# Antibody substitutions against a DUF2789 domain-containing protein

The target is a DUF2789 domain-containing protein from Gammaproteobacteria.

Target sequence: MEIHAHHPMQELFAQLGLNNSPAAIDRFIRTHQLRKEDGELYRAIFWTPAQAQLIKQAIDADSDWSESVDELDVLLRR

Starting antibody Fv, numbered sequentially along each chain: VH: QVQLQESGPGLVKPSETLSLTCTVSGFSVKIRRMHWVRQAPGKGLEWLGVIYSNGKAYYNTPFTSRLTISVDTSKNQFSLKLSSVTAADTAVYYCARDELLAFDHWGQGTLVTVSS VL: EIVLTQSPDFQSVTPKEKVTITCRASQSVYSYLHWYQQKPDQSPKLLIKHINERFSGIPSRFSGSGSGTDFTLTINSLEAEDAATYYCQQRYDQPVTFGQGTKLEIK

Computed backbone of the complex, before any changes:
Amino acid sequence: MEIHAHHPMQELFAQLGLNNSPAAIDRFIRTHQLRKEDGELYRAIFWTPAQAQLIKQAIDADSDWSESVDELDVLLRR
Amino acid sequence: QVQLQESGPGLVKPSETLSLTCTVSGFSVKIRRMHWVRQAPGKGLEWLGVIYSNGKAYYNTPFTSRLTISVDTSKNQFSLKLSSVTAADTAVYYCARDELLAFDHWGQGTLVTVSS
Amino acid sequence: EIVLTQSPDFQSVTPKEKVTITCRASQSVYSYLHWYQQKPDQSPKLLIKHINERFSGIPSRFSGSGSGTDFTLTINSLEAEDAATYYCQQRYDQPVTFGQGTKLEIK
Repeated sequence: MEIHAHHPMQELFAQLGLNNSPAAIDRFIRTHQLRKEDGELYRAIFWTPAQAQLIKQAIDADSDWSESVDELDVLLRR
Repeated sequence: QVQLQESGPGLVKPSETLSLTCTVSGFSVKIRRMHWVRQAPGKGLEWLGVIYSNGKAYYNTPFTSRLTISVDTSKNQFSLKLSSVTAADTAVYYCARDELLAFDHWGQGTLVTVSS
Repeated sequence: EIVLTQSPDFQSVTPKEKVTITCRASQSVYSYLHWYQQKPDQSPKLLIKHINERFSGIPSRFSGSGSGTDFTLTINSLEAEDAATYYCQQRYDQPVTFGQGTKLEIK
């Protein structure tokens, strides 16, 4: 009976092993910007291998996490 | 270029099941979560549900007991079944692709009329 | 469920005028607010995503602004071809919801 399948951005950051406070998320976004022409999000050099794998698997499996990963992708290329 | 095409019968009798298929085509098609949206004649847009490529689907609350959305990845097809239809289910039905949280491509829509 | 309320429901407008359409959300939707245009007998078309980012091919006379709960679509110099119904959409939380629509006609 779950109507909502989205994992909020804070939950994604926790899964990535990152500080998930609103301030920390905002700081991460400001300091890890990508260009629009940069490749897939999971390939960014600032991920650990485990973080990159989580991001890639969320997209490849089109899992519940894929919406939060897309949100992060959009924010990192602003 | 991504293309979406809805298909199915245009007329369905009350109490029966409405069945639609959305076929996805295009080079470089990335399998993405897909949505179904409907629009009753002269009315606004109503979200029905979403399906993820892994087969998990989520439905808008009024439809949880009557709606099934499924995917056949081997055919690049998404299906909608709405059971126990009434005249209130008469609408144009659209499938839409979810790209980076926006519905960037929509099918042309297919009108389904529920009538005796 | 997040309710989006558009204003006005209907507006008859003169070409070359500036038109504004508002969308108010019942709770914050952050940046996950999009605008669609639907011409008669056509499917909806993505116009503006993420508050203010024009989709590919959308003329610069269309712009979006706002934050949180209050959003605006602006058409700076209305063209006859802009006669359509405009919908806002939130993608912050399920269920995905749309505003009730704003119909623009040409005087």

All structures and binding changes here are computed predictions, not measurements.

## Heavy R33->H and heavy Y52->R

The starting design is the first reference. Its heavy R33 forms a salt bridge with target D70, hydrogen-bonds to D62 and S66, and rests against E67. Heavy Y52 lies along target D62, S63, D64 and E67, hydrogen-bonding to the last.

After heavy R33->H and Y52->R, the binder is predicted to hold the target far more loosely than the reference does. No reliable pose emerges. Losing the salt bridge may matter, but the two effects cannot be separated.

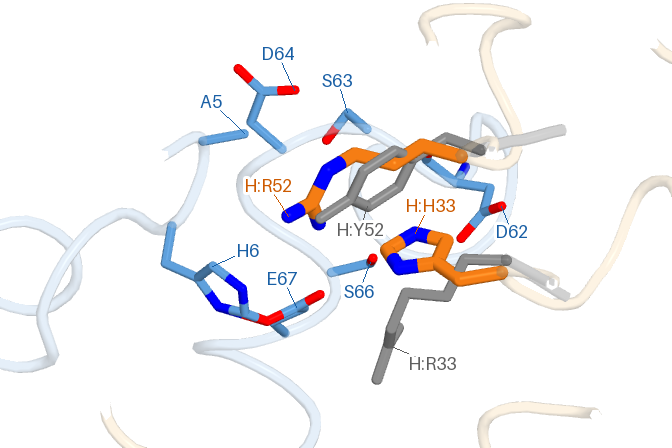
Heavy R33->H and Y52->R overlaid on the reference pose near target D62 and E67, with old side chains gray, new ones orange and target residues blue. In every panel, a dashed line is a polar contact in that particular model; only those that persist from model to model count as bonds in the text.

## Heavy Y52->K

This candidate changes only the tyrosine covering target D62 to D64. If heavy Y52->K were made, binding would probably be compromised. The lysine's contacts are uncertain, but a positive charge seems a poor replacement for a flat ring, even among acidic residues.

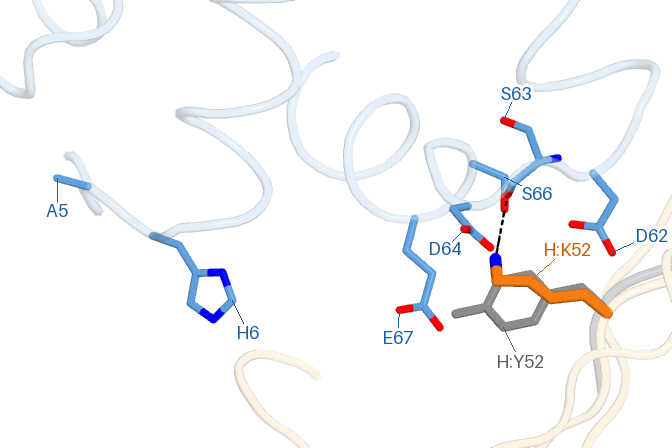
Heavy Y52->K beside target D62, S63, D64 and E67.

## Heavy D98->L

Heavy D98 sits close to target E67 and D70, which share its negative charge. For D98->L, predicted binding is lower. Removing repulsion might have helped, and there is no trustworthy pose to explain the result. Perhaps the aspartate supports the shape of its own loop.

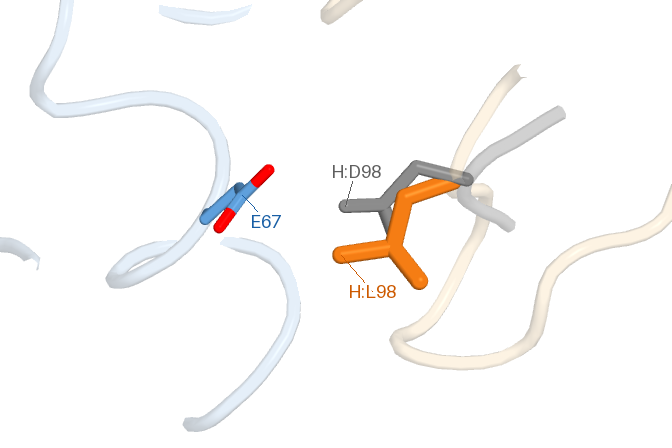
Heavy D98->L near target E67.

## Heavy K56->R

Heavy K56 only grazes target D64. The K56->R candidate, set against the reference, is predicted to be a weaker binder. Its placement is unresolved. Since the charge is unchanged, the broader tip of arginine may be the difficulty.

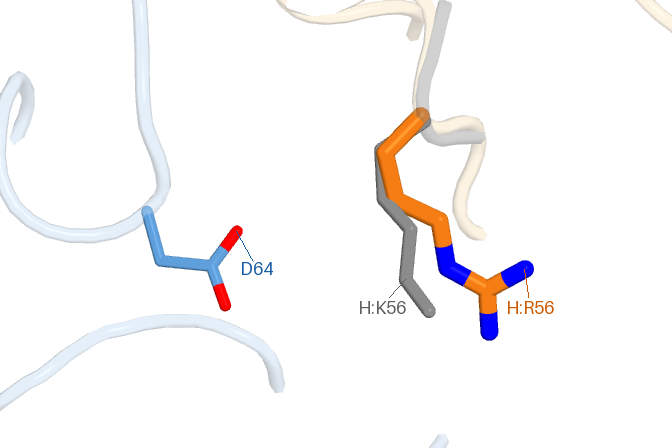
Heavy K56->R overlaid on the reference pose by target D64.

## Light Q94->E

Light Q94 makes glancing contact with target E67. Predicted affinity after Q94->E stands far below that of the reference. The new contacts are unclear, but glutamate is nearly the same shape as glutamine, which points to charge repulsion from the acidic target surface.

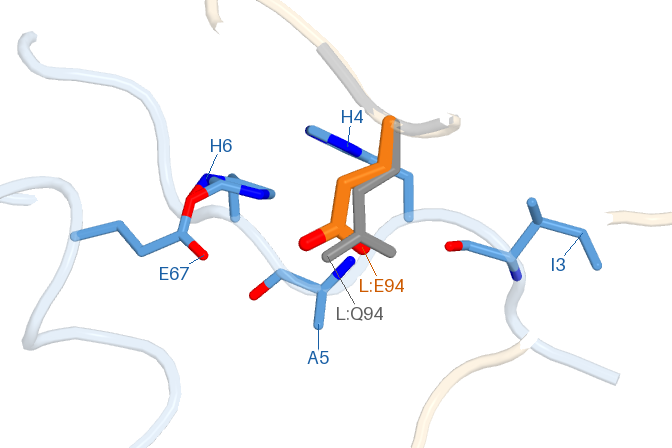
Light Q94->E overlaid on the reference pose near target I3, H4 and E67.

## Heavy Y52->H

Histidine puts a smaller ring in place of the tyrosine that spans target D62 to D64 and reaches E67. After heavy Y52->H, the binder is expected to grip the target more loosely than the reference does. The pose is doubtful, though in this background histidine may cover the patch less well.

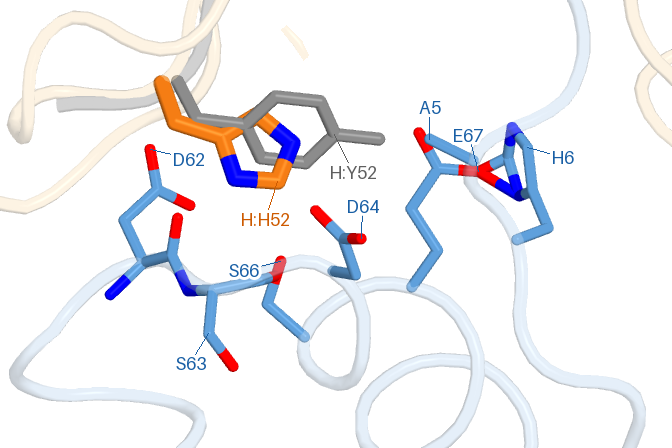
Heavy Y52->H overlaid on the reference pose along target D62, S63, D64 and E67.

## Heavy R33->Y

Heavy R33 links target D62, S66, E67 and D70. If R33->Y were made, binding would probably be severely compromised. The complex cannot be modelled reliably. Tyrosine has no positive charge for the salt bridge and is unlikely to reproduce arginine's spread of hydrogen bonds.

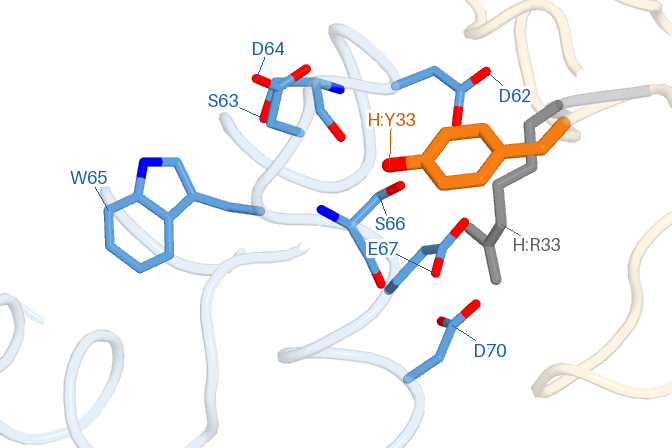
Heavy R33->Y overlaid on the reference pose among target D62, S66, E67 and D70.

## Heavy R33->D and light Y32->I

Heavy R33 pairs with target D70, while light Y32 leans on target E71. For heavy R33->D with light Y32->I, predicted binding is much lower, and no dependable pose is found. Reversing a charge beside acidic residues is a likely cause, although the light substitution's share is unknown.

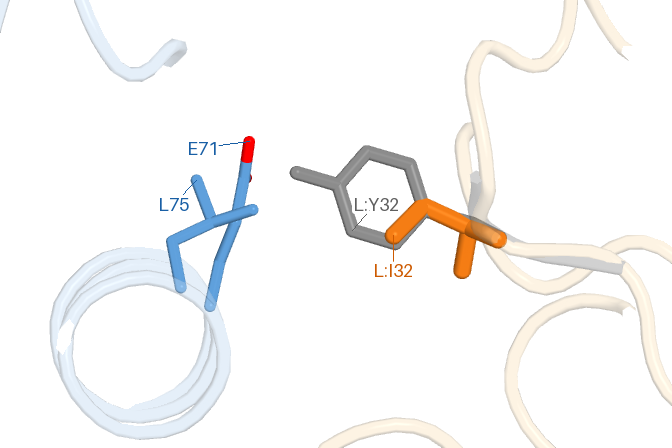
Light Y32->I overlaid on the reference pose near target E71 and L75.

## Light Y30->S

Light Y30, in CDR-L1, has no consistent contact with the target. The Y30->S candidate is predicted to be a stronger binder than the reference, and takes its place.

The serine just brushes target L75 and R78, while heavy Y58 gains packing against target I3 and H4. Removing a bulky ring at the edge may let the whole antibody settle better.

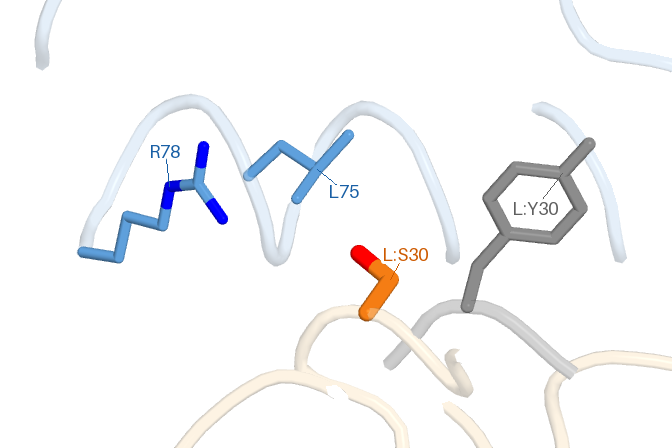
Light Y30->S near target L75 and R78.

## Heavy Y52->S

In the new reference, heavy Y52 still covers target D62 to D64 and hydrogen-bonds to E67. Computed affinity after Y52->S stands far below that of the reference. The bound arrangement is uncertain, but serine is probably too short to supply a ring's packing surface.

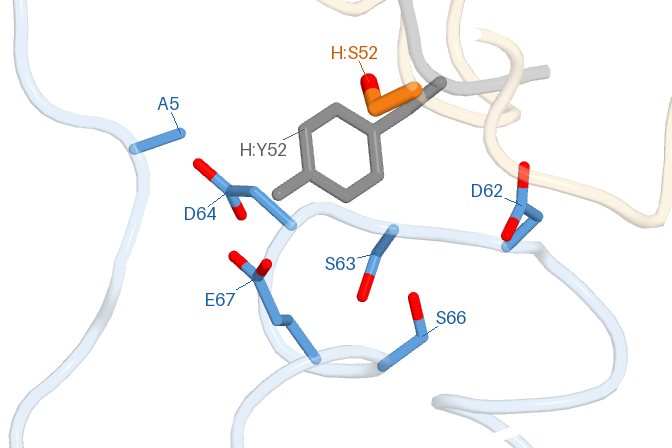
Heavy Y52->S overlaid on the reference pose beside target D62, S63, D64 and E67.

## Heavy Y52->F

Phenylalanine keeps the ring but drops the hydroxyl that bonds to target E67. After heavy Y52->F, the binder is predicted to hold the target more tightly, and this candidate becomes the reference.

The ring lies against target D62, S63, D64 and E67. Heavy K56 gains packing with target D64, while heavy L101 loses it with target E67. The hydroxyl appears dispensable, perhaps because its bond does not repay the cost of shedding water.

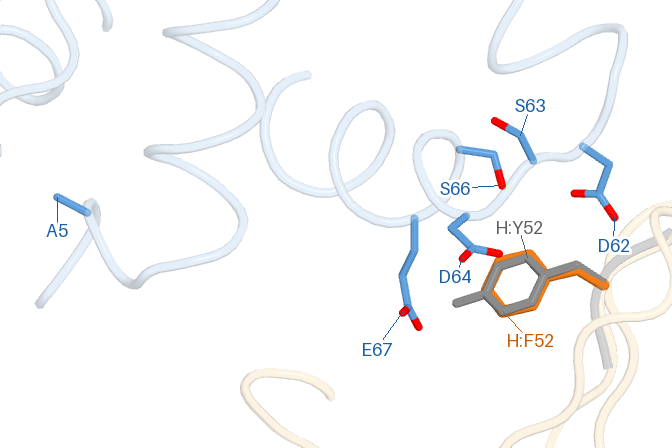
Heavy Y52->F beside target D62, S63, D64 and E67.

## Heavy L101->W

Heavy L101, in CDR-H3, rests on the target helix at D70 and E71. If L101->W were made, binding would probably be badly impaired. No clear pose results, but tryptophan may be too large to fit against the helix.

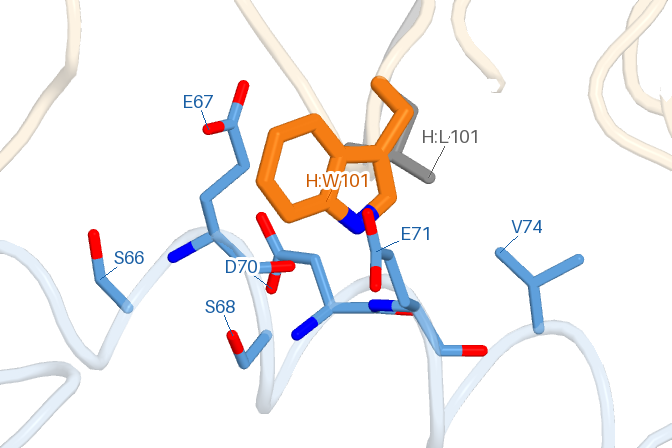
Heavy L101->W overlaid on the reference pose near target E67, D70 and E71.

## Heavy L100->T

Neighbouring heavy L100 presses against target D70 and D73. For L100->T, modelled binding is much lower. The new contacts cannot be assigned, though the shorter, more polar threonine plausibly leaves a gap where leucine meets the helix.

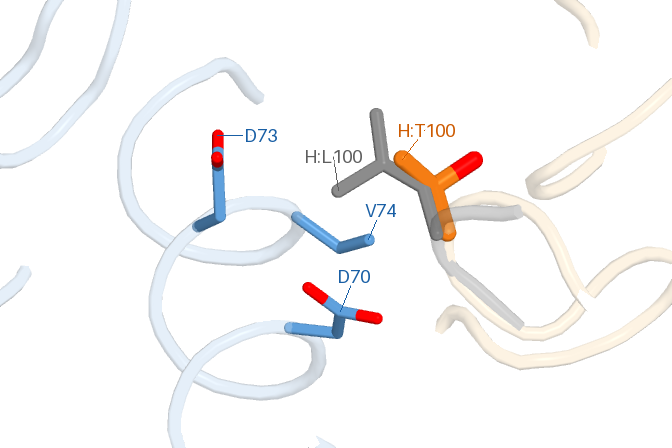
Heavy L100->T overlaid on the reference pose by target D70, D73 and V74.

## Light S31->V

Light S31 hydrogen-bonds to target R78. Set against the reference, the S31->V candidate is a stronger binder in the prediction, so it is carried forward.

Valine packs against target R78, and light H50 gains a backbone hydrogen bond with that residue, although heavy K56 loses its packing with target D64. A small nonpolar group may suit the hydrocarbon stretch of the arginine side chain.

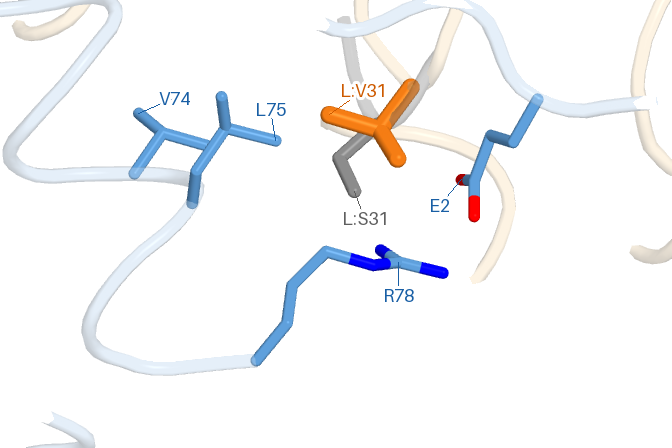
Light S31->V near target V74, L75 and R78.

## Heavy K56->H

Heavy K56 now forms a salt bridge with target D64. Expected affinity after K56->H stands far below that of the reference. The pose is unreliable, but histidine is shorter and mostly neutral, so the bridge is probably lost. Together with the arginine result, this suggests that both shape and charge count here.

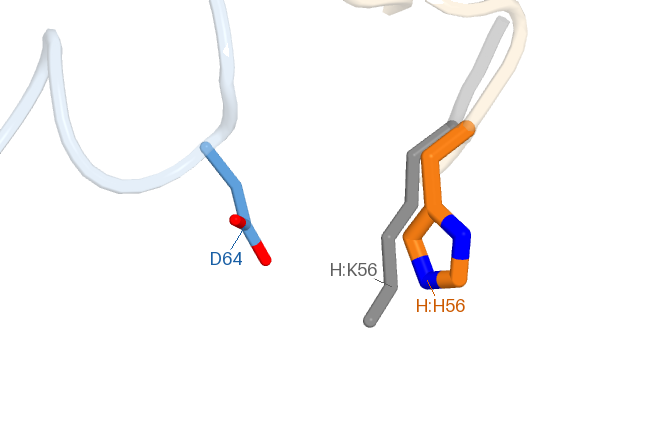
Heavy K56->H overlaid on the reference pose by target D64.

## Heavy F52->H and light D93->N

Heavy F52 contacts target D62, S63, D64 and E67, whereas light D93 has no lasting target contact. After heavy F52->H and light D93->N, the binder is predicted to hold on more tightly than the reference does, and both are kept.

Heavy H52 rests on target D62 and hydrogen-bonds to its backbone. Heavy N54 gains a bond to the same backbone, and heavy Y58 reaches target A5. Light N93 makes no regular contact, but removing a negative charge may ease long-range repulsion. Histidine alone fares worse than tyrosine in the starting background, so neither substitution can take the credit by itself.

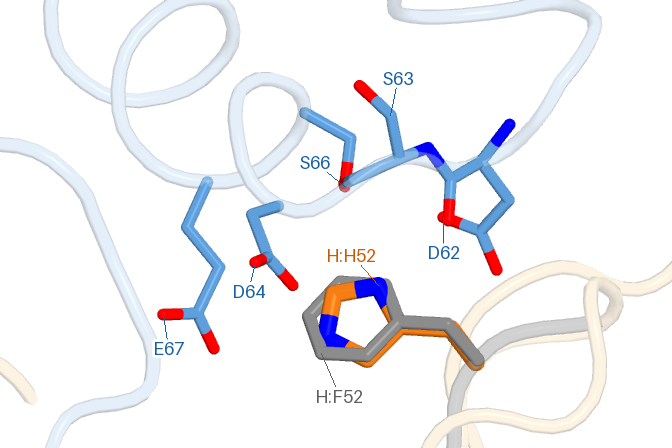
Heavy F52->H beside target D62, S63, D64 and E67.

## Light P95->I

Light P95 skims target I3. If P95->I were made, binding would probably be about unchanged, and the reference keeps its proline. Isoleucine finds no persistent contact, suggesting that the marginal one contributes little.

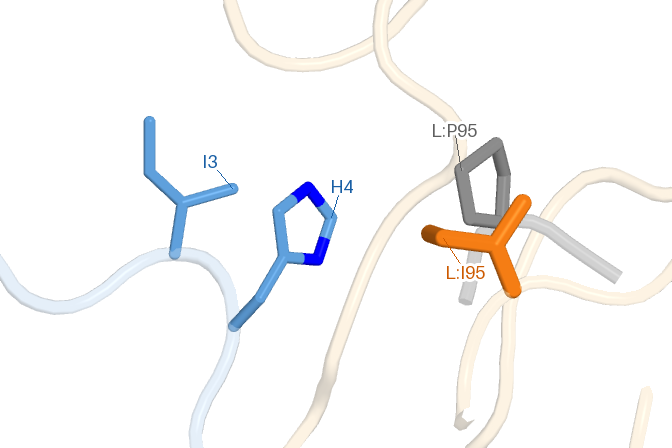
Light P95->I near target I3 and H4.

## The resulting design

The best design carries light Y30->S, S31->V and D93->N, plus heavy Y52->H by way of phenylalanine. It is predicted to bind far better than the start, with a confidently modelled interface.

Final sequence: VH: QVQLQESGPGLVKPSETLSLTCTVSGFSVKIRRMHWVRQAPGKGLEWLGVIHSNGKAYYNTPFTSRLTISVDTSKNQFSLKLSSVTAADTAVYYCARDELLAFDHWGQGTLVTVSS VL: EIVLTQSPDFQSVTPKEKVTITCRASQSVSVYLHWYQQKPDQSPKLLIKHINERFSGIPSRFSGSGSGTDFTLTINSLEAEDAATYYCQQRYNQPVTFGQGTKLEIK

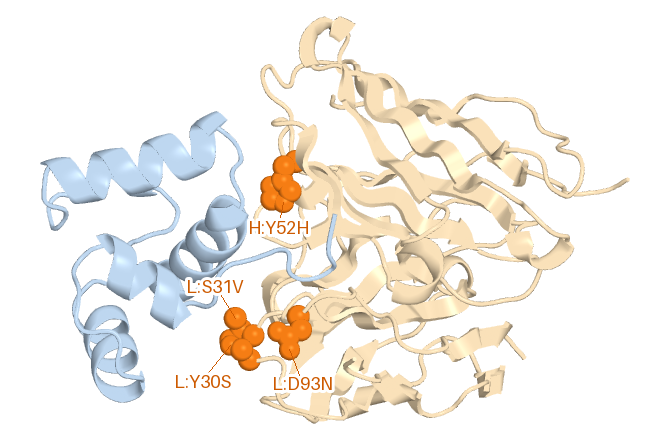
The whole final complex, with the target pale blue, the binder pale orange and side chains that differ from the start as orange spheres.

## What this target wants from a binder

The predictions favor precisely placed positive charges facing the acidic helical surface. In the final model, heavy R33 bridges target E67 and D70, heavy R32 pairs with target D70, light R91 with target E67, and heavy K56 with target D64. Only heavy R33 and K56 are varied among these, and every candidate replacing either lowers predicted binding.

For packing, they favor leucines at heavy 100 and 101 and a ring at heavy 52: phenylalanine, or histidine in the final combination with light N93. Near target L75 and R78, they prefer a small serine at light 30 and a nonpolar valine at light 31.

They disfavor an acidic residue at light 94, tryptophan's bulk at heavy 101, and short polar side chains at heavy 52 or 100. Charge alone is an incomplete guide, however: both lysine at heavy 52 and leucine at heavy 98 make the binder more positive, yet both weaken predicted binding.